User: The target is a universal stress protein from Nitrospirota.

Target sequence: MYKRILVAFDGSRYSNKAVKEAVDLAKVSGAELLIVTAVDITDEFESQAPGLTDKMTEKAKKLLDKVTKKIAAVNIKINGEVHVGDPFDVIVNIAKRKKADLIVMGSHGRTGIVRLLMGSVAARVIGHAPCNVLIVKP

Starting binder sequence: MSKEEEVRKALEELAKELGFDIVIKYFPEKPFEPKYGNAYIIFTLTNDNNEIDVILLPNGSLLFIRKKR

Predicted structure:
Amino acid sequence: MYKRILVAFDGSRYSNKAVKEAVDLAKVSGAELLIVTAVDITDEFESQAPGLTDKMTEKAKKLLDKVTKKIAAVNIKINGEVHVGDPFDVIVNIAKRKKADLIVMGSHGRTGIVRLLMGSVAARVIGHAPCNVLIVKP
Amino acid sequence: MSKEEEVRKALEELAKELGFDIVIKYFPEKPFEPKYGNAYIIFTLTNDNNEIDVILLPNGSLLFIRKKR
Repeated sequence: MYKRILVAFDGSRYSNKAVKEAVDLAKVSGAELLIVTAVDITDEFESQAPGLTDKMTEKAKKLLDKVTKKIAAVNIKINGEVHVGDPFDVIVNIAKRKKADLIVMGSHGRTGIVRLLMGSVAARVIGHAPCNVLIVKP
Repeated sequence: MSKEEEVRKALEELAKELGFDIVIKYFPEKPFEPKYGNAYIIFTLTNDNNEIDVILLPNGSLLFIRKKR
């Protein structure tokens, strides 16, 4: 059964549903849950707005703390991490490094890219993930 | 259009975008794990180096199982 579940979280309604599903799976599997948030900022944008990366990282940490507090009453091991970088790279690299055996994602992220099935980050993760991927219904 | 047909069309678009072929496989010889329910359809996305089974779960979620990684 699953031992280490990674769920991608960006604060959208899609990622909130993904977290809920990942919690349910972790409960029945006895798995650890890792909630990962990517802060996607380019170096050029950071140089034009000094401190933006730190500011957005702190905002992401607060959002992540809020969601982990909401599920803290569940008896599973939960950790949250914020990483700066492209969401696709962050998700796949962390899954490899942490030896996740399942990635859980929403079908879409904050960008709202119109597709019948899923957004571009999800599609790229499916194509390159080191493990199984669960795309949660919107 | 059925949920299966909607998913198939969307997976065909995904396969085209990612450079995969899609093969439709109905039901394994036994149900998928009971915790996801008993009804599901399996599709396979393949290319030269990869094989990914796609399971449509009863709750509408999609599980992608990588076979050759």

All structures and binding outcomes here are computed predictions, not measurements.

The first variant is F64G. In the binder's fourth strand, F64 lies against target M118, I126, V133 and I135 and pairs its backbone with V133. Is the substitution beneficial, detrimental or neutral?

Advisor: Strongly detrimental, by prediction. No reliable binding arrangement emerges. Glycine probably leaves a hydrophobic patch uncovered and loosens the strand. The starting binder remains the parent sequence, the best so far, on which the next variant is built.

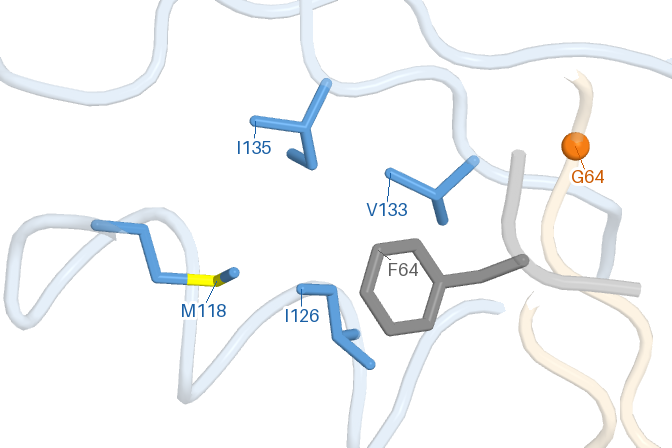
F64G laid onto the earlier pose near target M118, I126, V133 and I135, with the old side chain gray, the new residue orange and target residues blue. The close-ups each come from a single predicted structure, whose polar contacts are dashed; the text counts only contacts that most of the models share.

User: A10, in the binder's first helix, touches target L117. Would swapping the parent sequence for A10E improve our hit?

Advisor: No, it is predicted to be a lateral change. The glutamate forms a salt bridge with target K137 but gives up L117, perhaps an even trade. It is not kept.

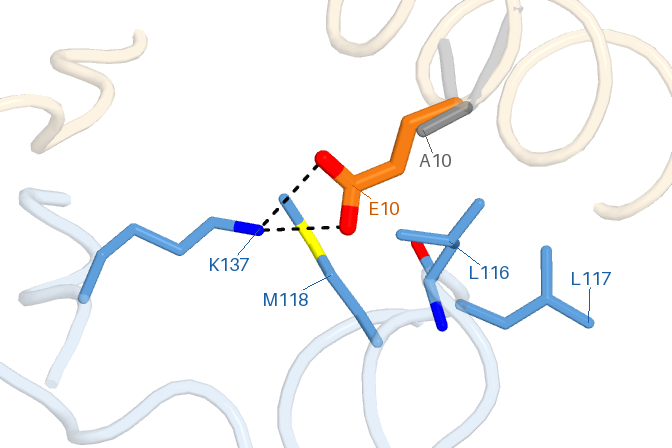
A10E with target L116, L117, M118 and K137.

User: Binder loop residue E33 has no lasting contact with the target. How does E33V alter the interaction?

Advisor: The predicted interaction is enhanced, and E33V joins the parent sequence. Valine makes no lasting contact either, but binder P34 now meets target M1, and binder S61 meets target V136. The benefit may be indirect, through the shape of the loop.

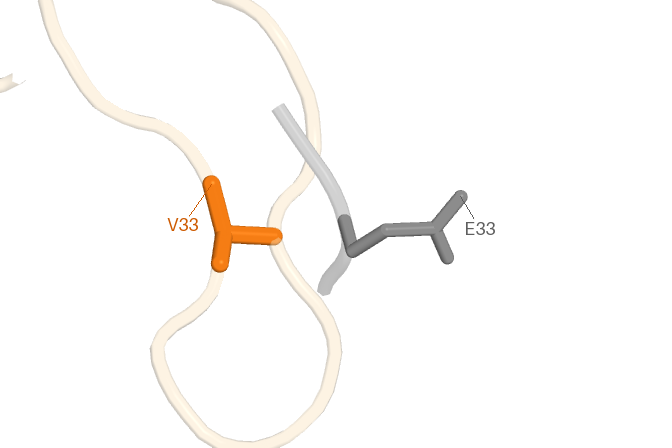
E33V, with no target residue close enough to draw.

User: S61, in the binder's fourth strand, touches target V136 and hydrogen-bonds to the backbone of target K137. Does S61T bind more tightly than the parent sequence?

Advisor: Yes, it is predicted to bind more tightly, and it is carried forward. Threonine loses the hydrogen bond but reaches both L134 and V136 on the target, whose nonpolar side chains plausibly suit its extra methyl group. Binder L11, P34 and K35 also gain packing against target L117, Y2 and E21, respectively.

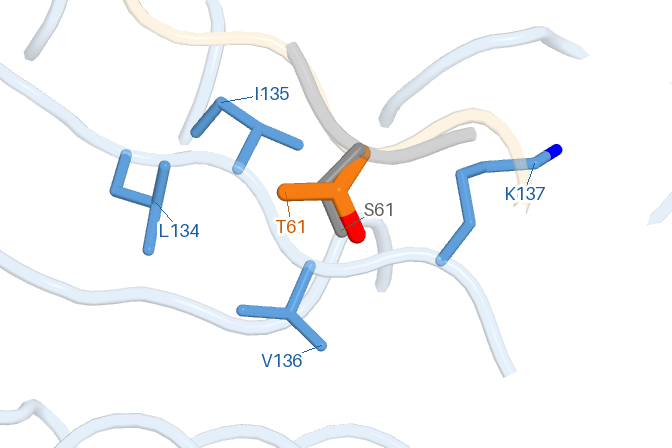
S61T with target L134, I135, V136 and K137.

User: Binder A10 still rests on target L117. Would you expect A10E to destabilise the complex in this parent sequence?

Advisor: Yes, the modelled complex is greatly destabilised, so alanine stays. This time the glutamate remains against L117 without a salt bridge, and the new packing by binder P34 and K35 disappears. An unpaired charge beside a hydrophobic residue may account for the cost.

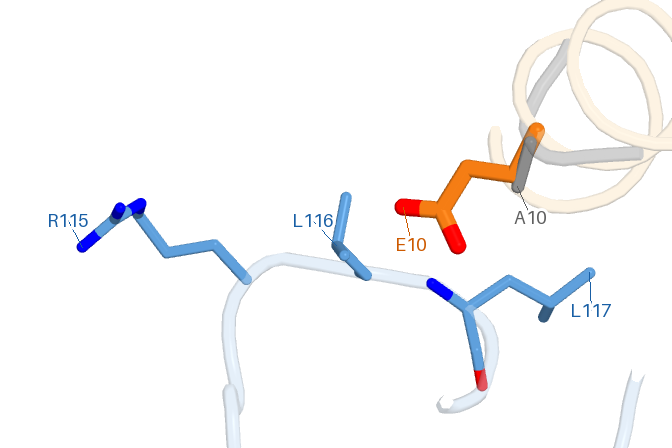
A10E with target R115, L116 and L117.

User: Binder loop residue Y36 touches and hydrogen-bonds to target E21. In the fourth strand, T61 meets target L134 and V136, and I65 meets target N132. Which label fits Y36F/T61N/I65V: beneficial, detrimental or neutral?

Advisor: Detrimental, by a wide predicted margin. Phenylalanine, lacking the hydroxyl, leaves E21 for target L25. Asparagine touches V136 and bonds to the backbone of target K137, while valine keeps N132. Binder P34 loses target M1 and Y2. The blame cannot be assigned to one substitution from this variant, and none is kept.

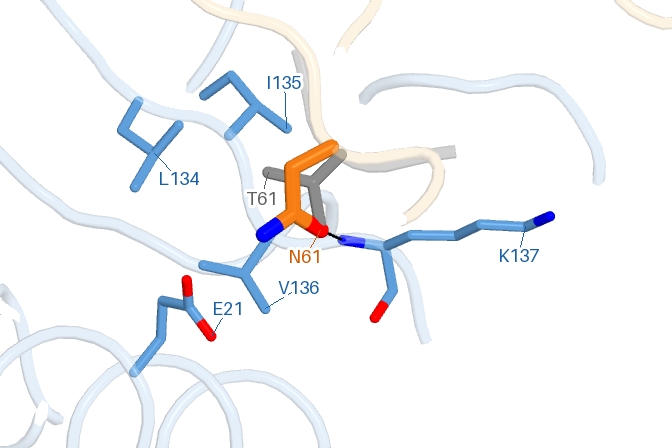
T61N with target E21, L134, I135, V136 and K137.

User: R66, in the binder's fourth strand, hydrogen-bonds to the backbones of target I126, G127 and A129, while its own backbone bonds to target N132. Would R66P be an improvement on the parent sequence?

Advisor: No, the prediction is a major setback. Proline touches target C131 and makes none of those bonds. It has neither arginine's side-chain donors nor a backbone NH, which likely explains the loss.

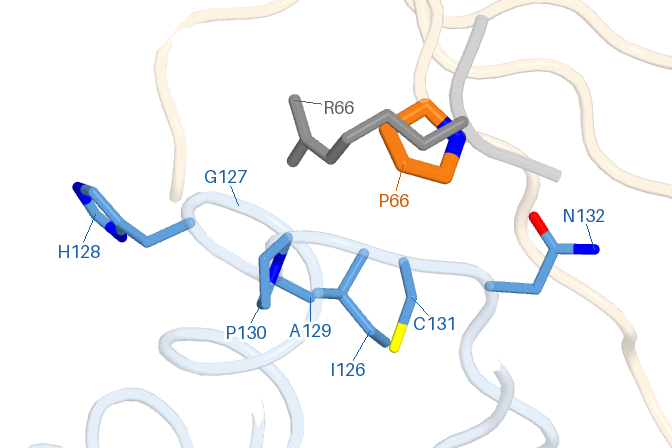
R66P with the target stretch from I126 to N132.

User: Binder loop residue F20 lies against target G127. What does F20H do to the interaction?

Advisor: The computed interaction is sharply diminished. Histidine holds no persistent contact, and binder L11 and P34 lose their packing too. Glycine leaves the target backbone exposed, and a nonpolar phenyl ring may cover it better than a smaller, polar ring.

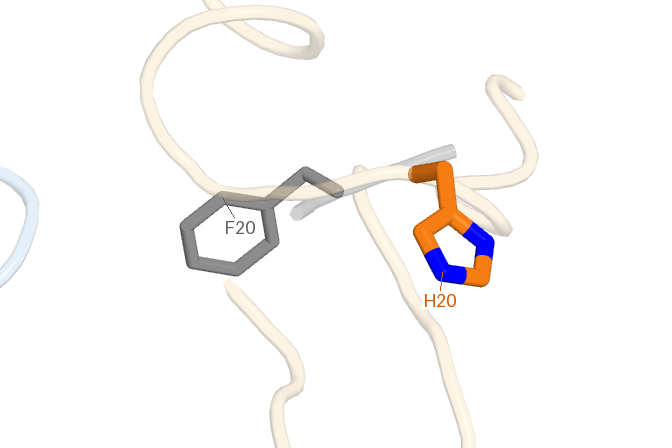
F20H with the old binder laid onto the new pose and no target residue close enough to draw.

User: L14, in the binder's first helix, contacts target A123. Does L14Y bind more tightly?

Advisor: No, predicted binding is much weaker. Yet tyrosine touches target A123 and I126 and hydrogen-bonds to the backbones of A123 and G127. Binder K35 and Y36 stop packing against target E21, so the larger ring may gain local contacts at the expense of the overall fit.

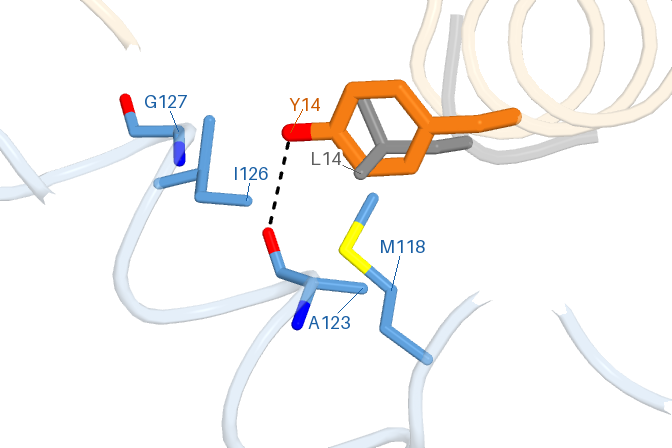
L14Y with target M118, A123, I126 and G127.

User: Binder loop residue K35 forms salt bridges with target E21 and D24 and lies along both and L25. Should K35A destabilise the complex?

Advisor: Yes, severe destabilisation is expected. Alanine only grazes target L25 and V28, and binder P34 loses target M1 and Y2. Removing the positive charge from this acidic patch probably costs more than a new hydrogen bond from binder N59 to target E21 returns.

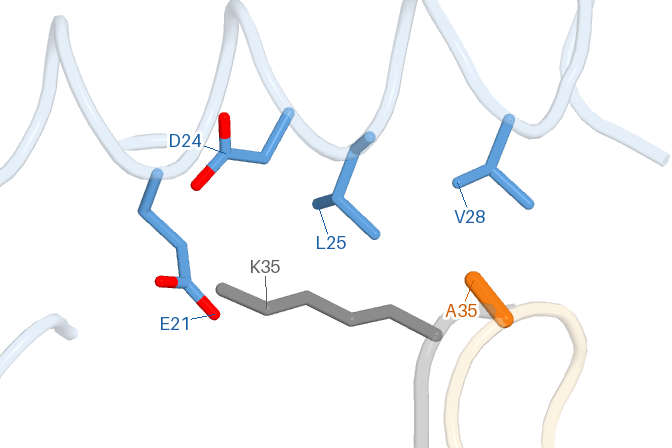
K35A with target E21, D24, L25 and V28.

User: Binder V7, in the first helix, just brushes target L117. Binder F64 covers target M118, I126, V133 and I135, and binder I65 meets target N132. Is V7L/F64L/I65N beneficial, detrimental or neutral?

Advisor: Highly detrimental in the prediction, with no dependable placement of the binder. Leucine may underfill the space of the phenyl ring, and asparagine favors strands less than isoleucine does, but the effects cannot be separated.

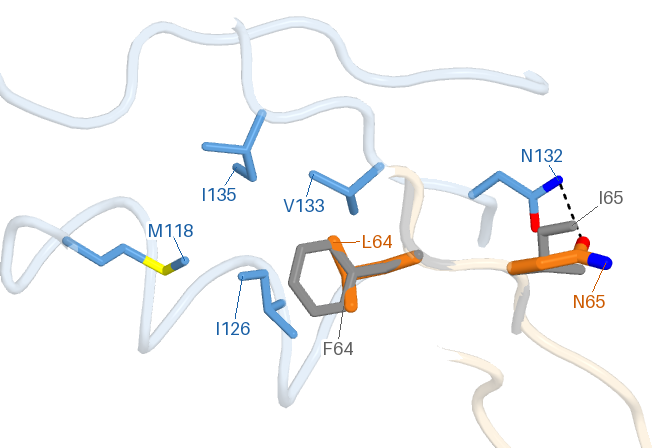
F64L and I65N with target M118, I126, N132, V133 and I135.

User: Binder loop residue P34 sits against target M1 and Y2. Would moving to P34L improve our hit?

Advisor: No, it is a large predicted setback, and the bound arrangement becomes uncertain. Leucine is also nonpolar, so what matters may be proline's compact shape or its restraint on the loop carrying binder K35 and Y36.

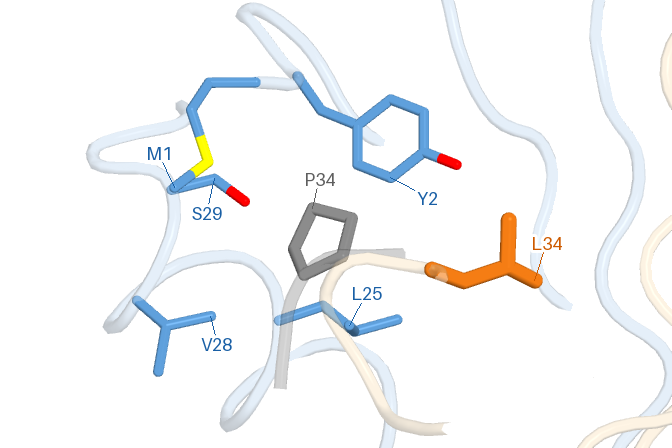
P34L laid onto the earlier pose, with target M1, Y2, L25, V28 and S29.

User: L18, in the binder's first helix, only skims target A123, G127 and H128. How does L18E change the interaction?

Advisor: It leaves the predicted strength about the same and is not adopted. Glutamate settles against target R124, while binder L11 and L62 lose target L117 and binder Y36 loses its packing on target E21. The gain and losses may cancel.

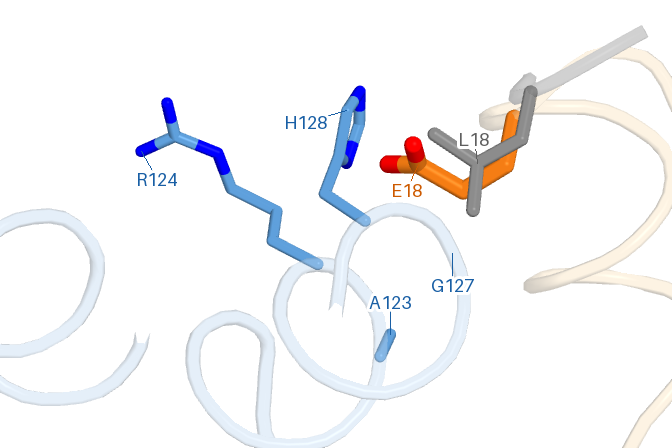
L18E with target A123, R124, G127 and H128.

User: Binder L14 touches target A123. In the binder's fourth strand, G60 scarcely reaches target K137, and T61 contacts target L134 and V136. Does L14F/G60Y/T61W bind more tightly than the parent sequence?

Advisor: No, binding is computed to be far weaker. On the target, phenylalanine meets A123 and I126, while tyrosine bonds to E21 and touches L134 and V136. Tryptophan reaches L117, M118 and K137 and pairs its backbone with I135. Binder L11, P34 and K35 each lose a contact, suggesting that the combined bulk disturbs the fit.

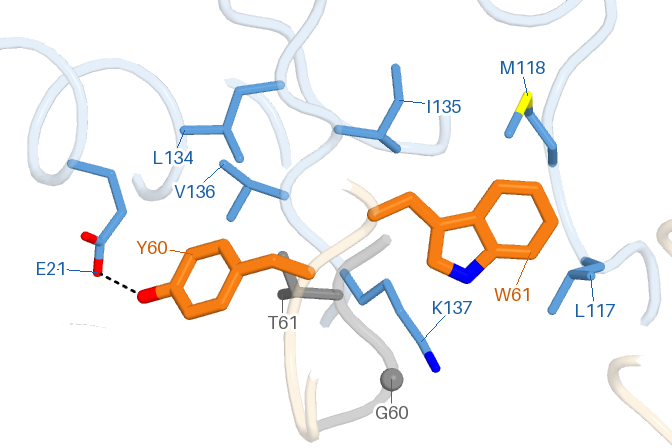
T61W and G60Y, with the old binder laid onto the new pose, near target E21, L117, M118 and L134 to K137.

User: Binder I65 leans on target N132. Would you expect I65V alone to destabilise the complex?

Advisor: Yes, the predicted complex is much less stable. Valine still touches N132, though binder K35 and Y36 lose packing against target E21. The contacts do not readily explain so large an effect from one methylene group.

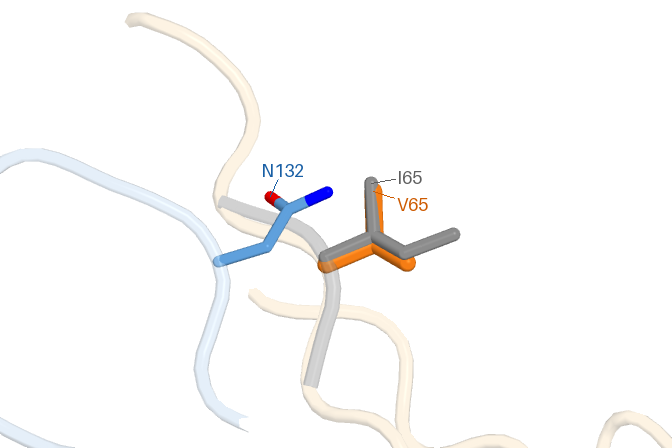
I65V with target N132.

User: Binder R66 bonds to the backbones of target I126, G127 and A129, and through its own backbone to target N132. How would you label R66K: beneficial, detrimental or neutral?

Advisor: Detrimental, according to the prediction, though less so than proline. Lysine keeps the bonds to G127, A129 and N132 but loses the bond to I126 and the packing against A129. Charge alone seems insufficient, as arginine's broad guanidinium group can span more backbone carbonyls.

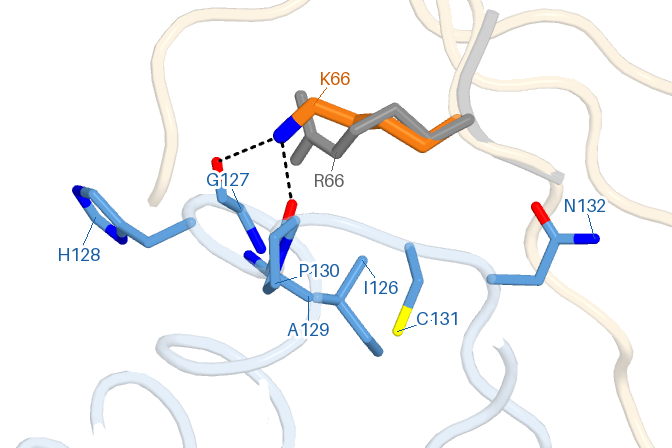
R66K with the target stretch from I126 to N132.

User: L57, in the binder's third strand, makes only glancing contact with target L134. Would L57I make a better hit than the parent sequence?

Advisor: No, a substantial setback is predicted. Isoleucine touches L134 just as lightly, so the local contact offers no explanation. Binder L11, P34 and K35 each lose a contact, perhaps because branching nearer the backbone alters the binder's own packing.

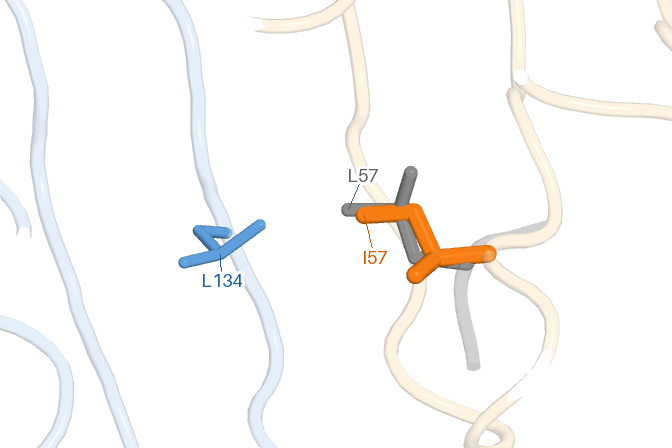
L57I with target L134.

User: Binder A10 touches target L117, binder L18 skims target A123, G127 and H128, and binder T61 meets target L134 and V136. How does A10E/L18E/T61N alter the interaction?

Advisor: The modelled interaction is enhanced, and this becomes the parent sequence. Binder E10 forms a salt bridge with target K137 while lying against L117 and M118. Binder E18 contacts target A123 and R124 and hydrogen-bonds to H128. Binder N61 touches target V136 and bonds to the K137 backbone.

Neither glutamate helps alone, and T61N is never isolated, so the credit belongs to the combination. The E10 salt bridge appears with serine or asparagine at binder position 61, but not with threonine. Their bond to the K137 backbone may help position that lysine.

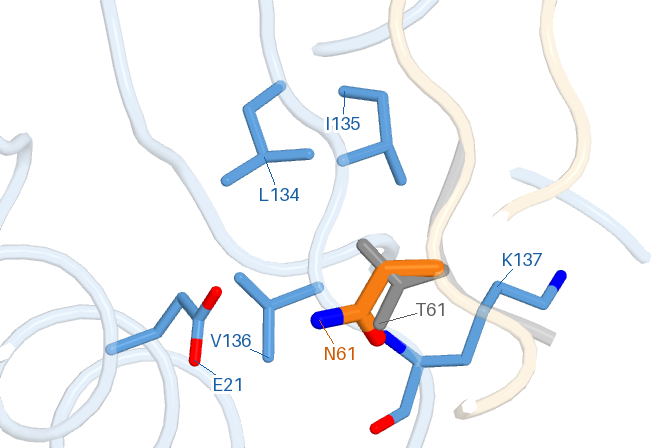
T61N with target E21, L134, I135, V136 and K137.

User: Binder K35 pairs with target E21 and D24 and touches L25. Binder loop residue D48 has no lasting contact, and binder G60 brushes target K137. Does K35A/D48P/G60E bind more tightly than the new parent sequence?

Advisor: No, predicted binding is far weaker, and the variant is dropped. Alanine only grazes target M1 and L25, proline makes no lasting contact, and glutamate hardly reaches K137. The binder shifts, losing its E10 salt bridge and E18 hydrogen bond. K35A is harmful alone in an earlier parent sequence and probably contributes, though the other substitutions may too.

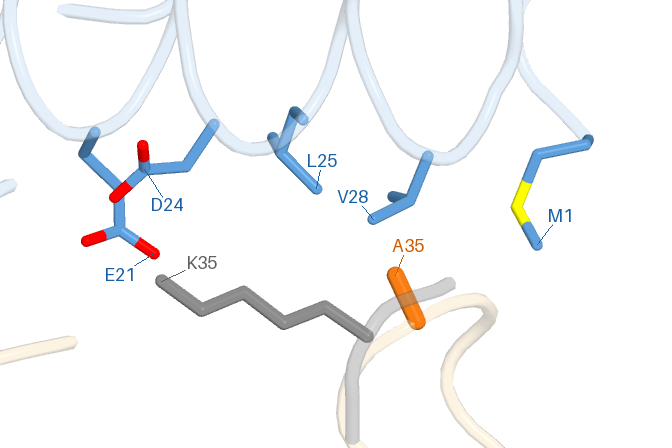
K35A with target M1, E21, D24, L25 and V28.

User: Which design is best overall?

Advisor: It is A10E/L18E/E33V/S61N relative to the start, with far better predicted binding and a confidently modelled interface.

Final binder sequence: MSKEEEVRKELEELAKEEGFDIVIKYFPEKPFVPKYGNAYIIFTLTNDNNEIDVILLPNGNLLFIRKKR

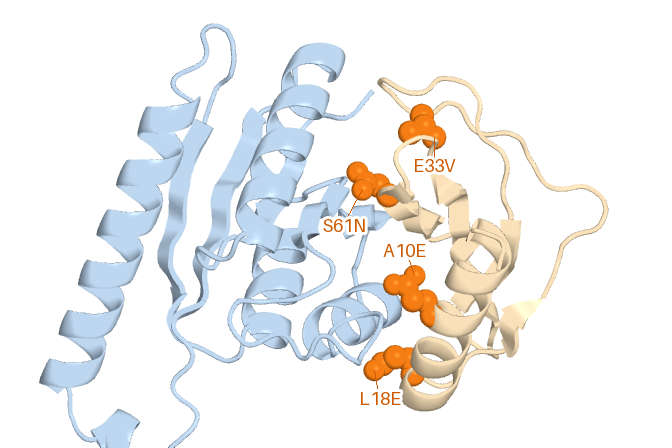
The whole final complex, with the target pale blue, the binder pale orange and side chains that differ from the start as orange spheres.

User: What does this target want from a binder?

Advisor: The predictions favor a binder strand whose L62 and F64 pair backbones with target I135 and V133. Along it, they favor a large aromatic at 64 over target I126, V133 and I135, isoleucine at 65 beside target N132, and arginine at 66 to bond to the target backbone from I126 to A129.

In the binder's loops, they favor proline at 34 against target M1 and Y2, lysine at 35 for acidic target E21 and D24, and phenylalanine at 20 over target G127. Valine at 33 seems to help indirectly. In the helix, leucine at 14 suits target A123 and I126. Glutamates at 10 and 18, facing target K137, R124 and H128, are favored as a set with asparagine at 61.

The predictions disfavor shrinking binder positions 64 or 65, replacing P34, K35 or R66, histidine at 20, isoleucine at 57, and the bulky aromatics tried at 14, either alone or with others at 60 and 61. Extra contacts need not improve predicted binding, and a substitution's value can depend on the sequence around it.